Design review: a nanobody against molybdenum cofactor guanylyltransferase

The target was molybdenum cofactor guanylyltransferase from Alphaproteobacteria, and the binder was a nanobody; residues are numbered sequentially along each chain shown.

Target sequence: MNAAFGQLGNDKVLGCVLAGGQSRRMGGGDKGLLDLGGKTMLETVLGRLTPQLPNVILNANGNPDRFSHLEFPVVPDPVGDYAGPLAGILAGLTYANDHLPHVSHVLSVAADTPFFPTALVSRFCQAVPADRPVIALASSSDKLHPVFGLWPVELRSDLFQWLETGQTGKVLAFVDRHDSVEVSFDVDTKTGLDPFFNVNRPDDLDILRKALSPHTT

Starting binder sequence: QVQLVESGGGSVQPGESLRLSCQASGRISSVIRSAWYRQAPGKQRELVARIFFDGTTNYGDSAWGRFTISRDNTRNTVYLQMTSLNVEDTAVYYCNGKYLGPSPARGSGEYWGRGTQVTVSS

Backbone model:
């Protein structure tokens, strides 16, 4: 019964960090390159993700040389003109399909959420069967976080057609077409900070620094 | 498991308005989307309106800017405000919802209400 639930190996998962929020920038640059206490936000995300996964790529548009110091593949959106994470998820699915034949799933991760759970990958792999397509989405505090999802590579063609036929880039409209499950994560009551707290403004960086440093005053 | 119960149907004259309600109860997990469908006698069931958790809406051709779907998350209730009703709107209206739970046995999946009759007669 090892193939029923919770038997997906992390060697079958590609991490896809969605680093290209080009429509919203803090100070005219990439959010992921902003400093977060001695490391960039993207360095913090990658440092947290790579111990959990053997394969990771960055999804971003524009000149990939701005990420060359990170030494990960940088993969642009395969389709244009769509807002939201589905285009970046498709980039991950396409990369896996074309380059990593043993990978069956892509785990999407936001570049602006540097302190997501250290159990993220294990919890997602436990939530889905290895042998049929089920989408998994993260939640906390009764909110869905659709940018944090586990996507079967088998769904690549359907997602491509979905975006090419002018359908919405809204994640839940695509998820509605498929079997799906929720992976719920607890809020840390000691800090009061949701593990999916994200950075949208410079002040949000200060919130993270203070919440993780009890001696900050 | 989720149960969906419609209310607010009835008989009206052409040009009048009705508001349908759909109350969700039971083990309610994260909602992916809520929808209203309708089926007239001898016709196929058709989408009237759909609302996703992020607020995105879609409307079927039959709604033509006359109907509005909305959701009250605190009451777990979905509404269909119908205006400028005509005789072609006569149908049974069904509530539909898709929910995201930890597994199909624990609330993940699609649910249907039993329907409420709307009759528009001159």

Everything below is computed: a structure prediction model supplied both the poses and the verdicts, and no assay was run.

1. The first design carried one change, S103T, in the binder's third binding loop (CDR3). S103 only grazed the target's V181. Summary for S103T: a large predicted improvement. It became the parent sequence. T103 still only grazed V181. Elsewhere, binder G101 gained a backbone hydrogen bond with target S180, P104 reached target A127, and the backbone of S108 bonded to target D179, while S30 lost its contact with L144. The contacts at position 103 itself do not explain so large a gain.

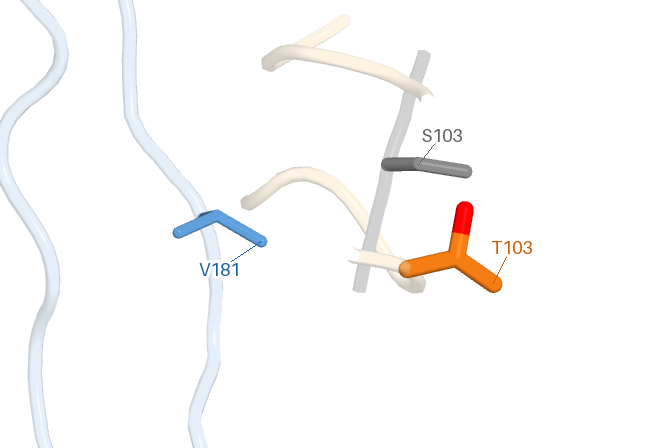
S103T, with the old side chain in gray, the new one in orange and the target's V181 in blue. Here and below, any dashes link polar atoms that lie close in one sampled model; the text goes by what most predictions agree on, which may be fewer bonds.

2. The next design combined I28H in CDR1 with K98H in CDR3. I28 had no steady contact with the target; K98 formed a salt bridge with target D176 and a hydrogen bond to its backbone. Logged I28H and K98H. Predicted affinity for the target: improved. This became the parent sequence. H28 still made no steady contact. H98 gave up the salt bridge but kept the backbone bond, added a hydrogen bond to the D176 side chain and lay against it. A polar ring probably suits this acidic spot, though the pair was never separated.

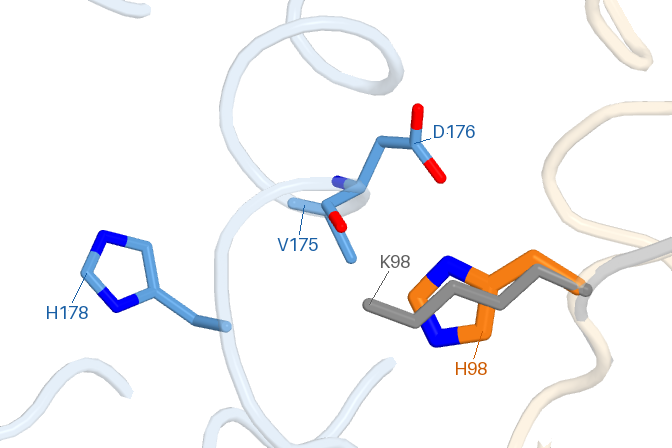
K98H beside the target's V175, D176 and H178.

3. This design paired S30K in CDR1 with F53K in CDR2. S30 hydrogen-bonded to target E182 through both its backbone and its side chain, and F53 rested on target K143 and L144. When S30K and F53K were introduced, the complex with the target was predicted to be much weaker. The parent sequence stayed. K30 gained a salt bridge with E182 and touched S139, D142 and L144, but K53 made only faint contact with L144 and L172. Swapping a greasy ring for a positive charge near K143 was probably unhelpful, although either change could have done the damage.

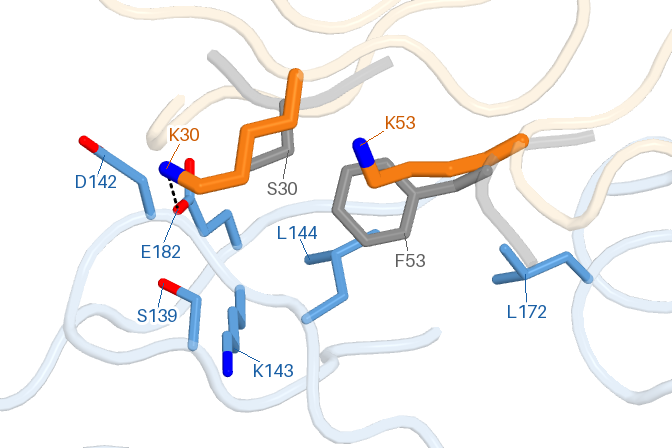
S30K and F53K, with the target's S139, D142, K143, L144, L172 and E182.

4. Two neighbors in CDR3 changed together: L100V and G101N. L100 sat against target L144, S180, V181 and E182, while G101 made backbone hydrogen bonds with S180 and E182. Under L100V and G101N, the interface with the target was expected to become weaker. The parent sequence stayed. V100 touched the same four residues, and N101 kept both backbone bonds, adding one from its side chain to the backbone of S180. Around them, F53 lost L144, D54 lost L172 and P104 lost A127. Valine's smaller bulk may have filled the site less well, but the pair leaves this open.

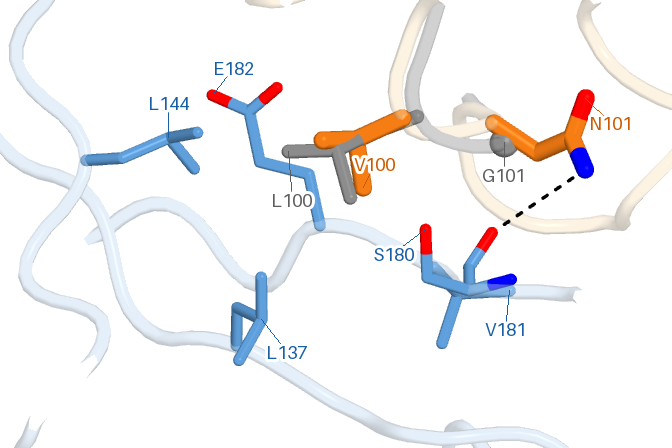
L100V and G101N near the target's L137, L144, S180, V181 and E182.

5. L100V returned, now with S30L. In the parent sequence S30 bonded to target E182, and L100 covered L144, S180, V181 and E182. Summary for S30L and L100V: a predicted setback. The parent sequence stayed. L30 touched target D142, L144 and E182 but made no hydrogen bonds there, and V100 again kept its four neighbors. G101 also lost its backbone bond with S180. A greasy side chain could not replace serine's polar link to E182, a likely part of the loss.

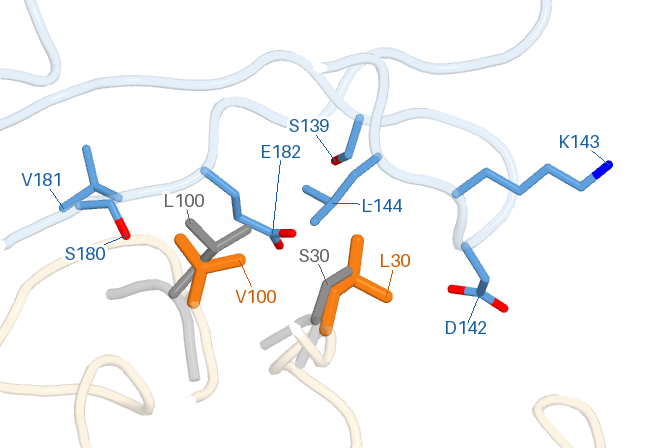
S30L and L100V, with the target's S139, D142, K143, L144, S180, V181 and E182.

6. S30E was joined by G107N in CDR3. S30 held target E182 by hydrogen bonds; G107 lightly touched R132, D179 and S180. Logged S30E and G107N. Predicted affinity for the target: much worsened. The parent sequence stayed. E30 moved to K143 and L144, bonding to the backbone of L144, and its bonds to E182 were gone. N107 had no steady contact. F52 lost L172, and F53 lost both K143 and L144. A negative side chain was probably a poor neighbor for acidic E182, but the share due to each change is unknown.

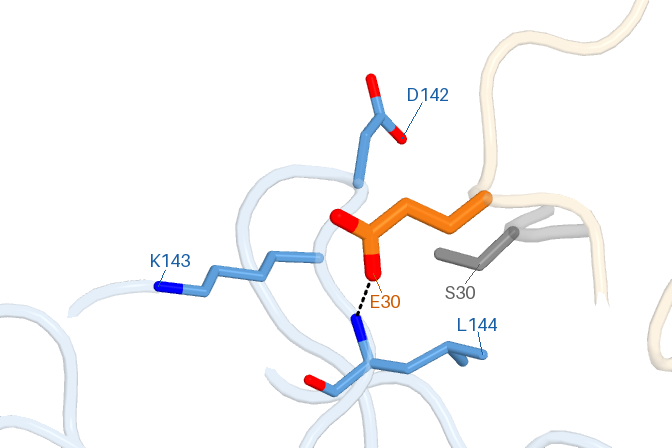
S30E near the target's D142, K143 and L144, with the old binder laid onto the new pose.

7. G107R was tried alone. G107 made only light contact with target R132, D179 and S180. When G107R was introduced, the complex with the target was predicted to be about the same. The parent sequence stayed. R107 lay against R132 and D179, and S108 lost its backbone bond with S180. An attractive charge at D179 and a repulsive one at R132 may roughly have cancelled.

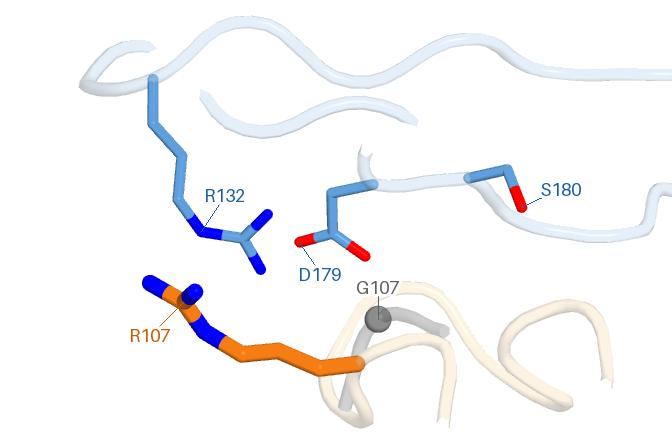
G107R with the target's R132, D179 and S180.

8. I32P in CDR1 came with A105F in CDR3. I32 rested against target D176, and A105 against target F5. Under I32P and A105F, the interface with the target was expected to become much weaker. The parent sequence stayed. The model could not place this binder reliably, so no new contacts can be read. Proline's rigidity or phenylalanine's bulk might be to blame; the result does not say which.

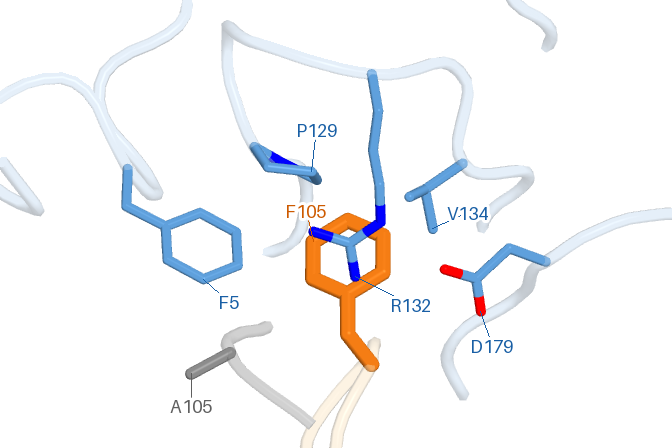
A105F near the target's F5, P129, R132, V134 and D179, with the variant laid onto the earlier design's pose.

9. R33Y in CDR1 was combined with A105E. R33 formed a salt bridge with target D176, and A105 touched target F5. Summary for R33Y and A105E: a large predicted setback. The parent sequence stayed. Again no dependable pose emerged. Tyrosine cannot supply the positive charge that R33 offered D176, a plausible cause, but A105E may have contributed.

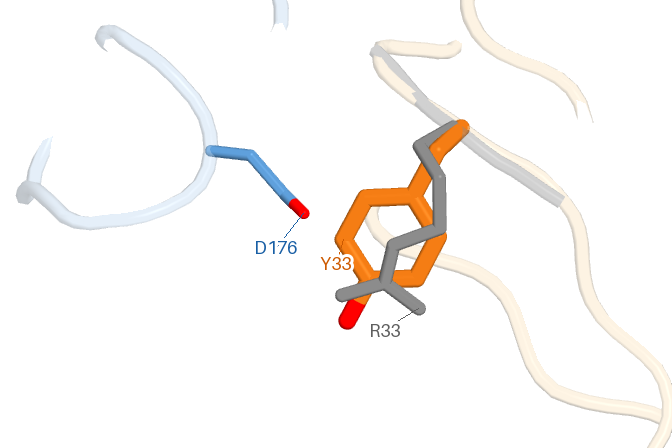
R33Y near the target's D176, with the variant laid onto the earlier design's pose.

10. This design changed P102S and G109A, both in CDR3. Neither P102 nor G109 had a steady contact with the target. Logged P102S and G109A. Predicted affinity for the target: improved. It became the parent sequence. S102 and A109 also stayed clear of the target, so the contacts do not explain the gain, and the two changes cannot be ranked against each other.

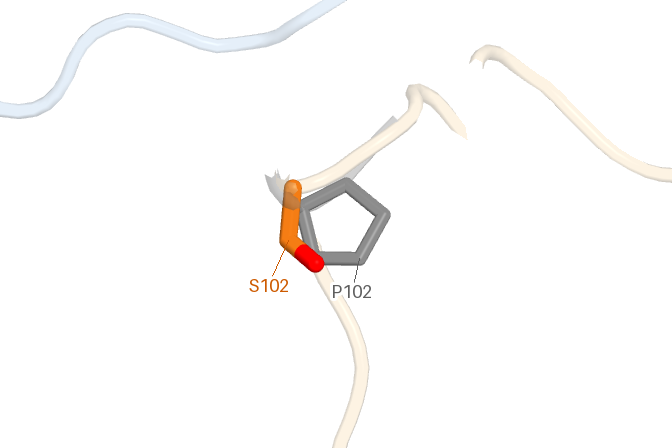
P102S, with no target residue close enough to be drawn.

11. L100Y tested an aromatic ring at the position where L100 met target L144, S180, V181 and E182. When L100Y was introduced, the complex with the target was predicted to be much weaker. The parent sequence stayed. Y100 kept L144, S180 and E182 but lost V181, and the whole pose moved. F53 let go of K143, and H98 lost its bond to the D176 backbone. The larger ring probably did not fit where leucine had.

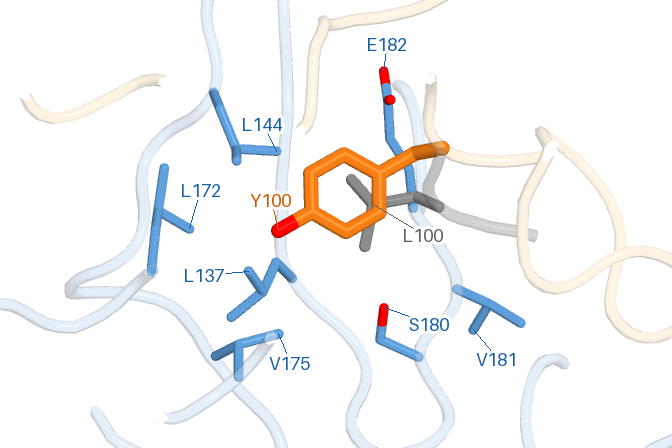
L100Y with the target's L137, L144, L172, V175, S180, V181 and E182.

12. L100A was paired with S108N. L100 had the same four neighbors as before; S108 used its backbone and side chain to bond with target D179 and S180. Under L100A and S108N, the interface with the target was expected to become much weaker. The parent sequence stayed. A100 reached only V181 and E182. N108 bonded to the backbone of H178 and touched D179, but its links to S180 were gone. Lost greasy surface at 100 and lost bonds at 108 both fit the result.

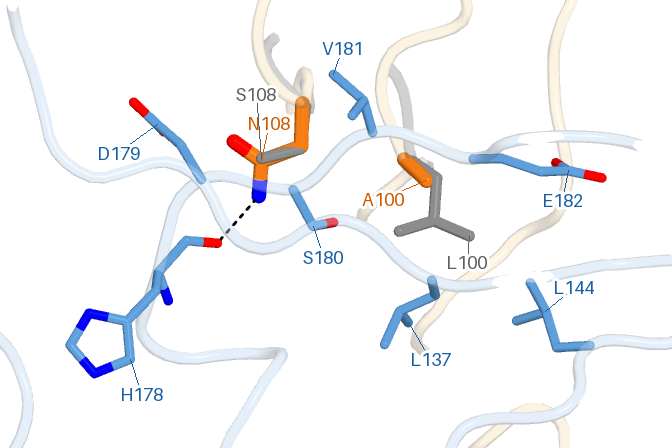
L100A and S108N, with the target's L137, L144, H178, D179, S180, V181 and E182.

13. L100I came with G101R. L100 covered target L144, S180, V181 and E182, and G101 paired through its backbone with S180 and E182. Summary for L100I and G101R: a large predicted setback. The parent sequence stayed. I100 kept all four neighbors and added L137, whereas R101 retained only the backbone bond with E182. R106 gained a salt bridge with target D131 but came near the like charge of R132. A long side chain in place of glycine may have disturbed the loop, though the changes were not separated.

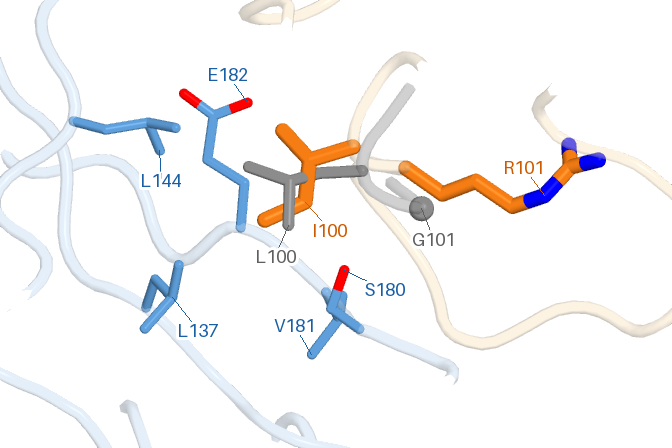
L100I and G101R near the target's L137, L144, S180, V181 and E182.

14. G101A was made alone, where G101 held backbone bonds with target S180 and E182. Logged G101A. Predicted affinity for the target: worsened. The parent sequence stayed. A101 kept both bonds and also touched V181. Since nothing listed at this position was lost, the small added bulk may itself have been unwelcome.

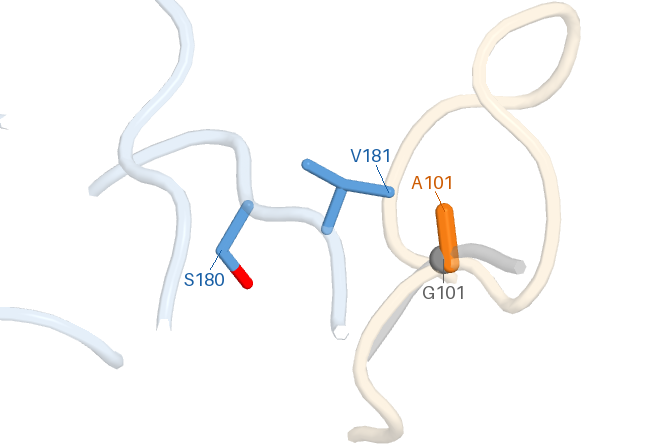
G101A with the target's S180 and V181.

15. H98N replaced the histidine that touched target D176 and bonded to both its side chain and its backbone. When H98N was introduced, the complex with the target was predicted to be about the same. The parent sequence stayed. N98 kept only the bond to the D176 side chain, while S108 gained one to the backbone of H178. Both side chains at 98 are polar, which may be why the swap was tolerated.

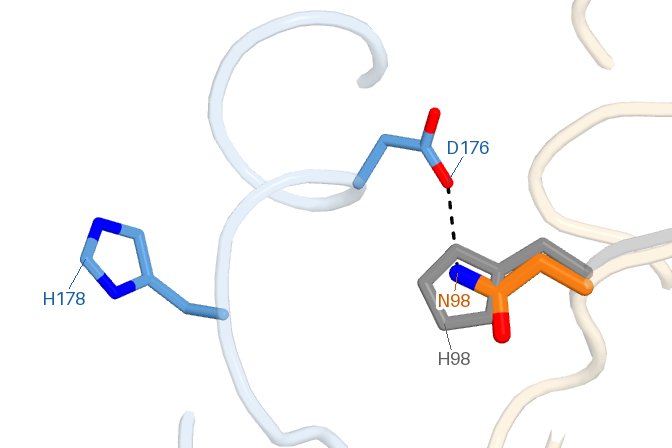
H98N beside the target's D176 and H178.

16. G107M was combined with S108Y. G107 lightly touched target R132, D179, S180 and V181; S108 bonded with D179 and S180. Under G107M and S108Y, the interface with the target was expected to become much weaker. The parent sequence stayed. No trustworthy pose was found. Two bulky side chains replaced two small ones, a possible cause that cannot be assigned to either.

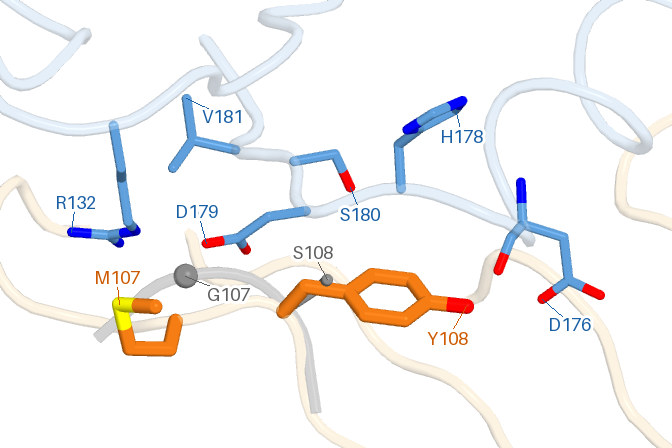
G107M and S108Y near the target's R132, D176, H178, D179, S180 and V181, with the variant laid onto the earlier design's pose.

17. F52P changed a CDR2 residue that lay against target L172, A173 and D176. Summary for F52P: a large predicted setback. The parent sequence stayed. P52 made only faint contact with A173. F53 lost K143 and L144, and H98 lost its bond to the D176 backbone, although I32 and D54 gained links to L172. Proline probably offered too little surface to replace the aromatic ring.

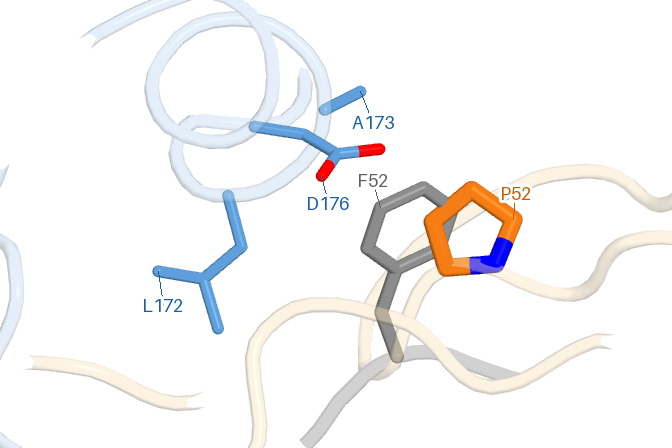
F52P with the target's L172, A173 and D176.

The best design overall was the one from paragraph 10, carrying S103T, I28H, K98H, P102S and G109A. It was predicted to be far better than the starting sequence.

Final binder sequence: QVQLVESGGGSVQPGESLRLSCQASGRHSSVIRSAWYRQAPGKQRELVARIFFDGTTNYGDSAWGRFTISRDNTRNTVYLQMTSLNVEDTAVYYCNGHYLGSTPARGSAEYWGRGTQVTVSS

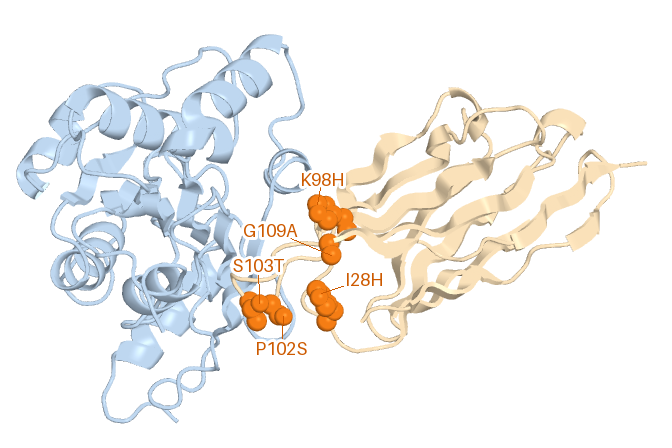
The whole final complex, with the target in pale blue, the binder in pale orange and the side chains that differ from the start as orange spheres.

What this target wants from a binder

The predictions favor leucine at binder position 100, set against target L144, S180, V181 and E182. Tyrosine alone was much worse; valine, alanine and isoleucine also fell short, but always alongside another change. Glycine is favored at 101: even alanine weakened the design, so side chains there are best avoided.

Target D176 favors polar or positively charged partners. R33 supplies a salt bridge, though its only replacement came with A105E. At 98, histidine and asparagine scored alike. Nearby, F52 should stay aromatic to cover L172 and A173, and proline should be avoided.

Serine at 30 is favored for its hydrogen bonds to target E182. Lysine, leucine and glutamate all accompanied losses, each in a pair. The same doubt covers F53, which rests on K143 and L144, and S108, which bonds with D179 and S180: keep the greasy ring and the small polar residue until single changes say otherwise. Position 107 tolerated arginine. Changes at 32 and 105 were tried only in pairs that lost a reliable pose, so caution is sensible there.

Finally, S103T, and the pair P102S and G109A, were predicted to help with little or no direct contact. CDR3 residues facing away from the target therefore deserve testing too.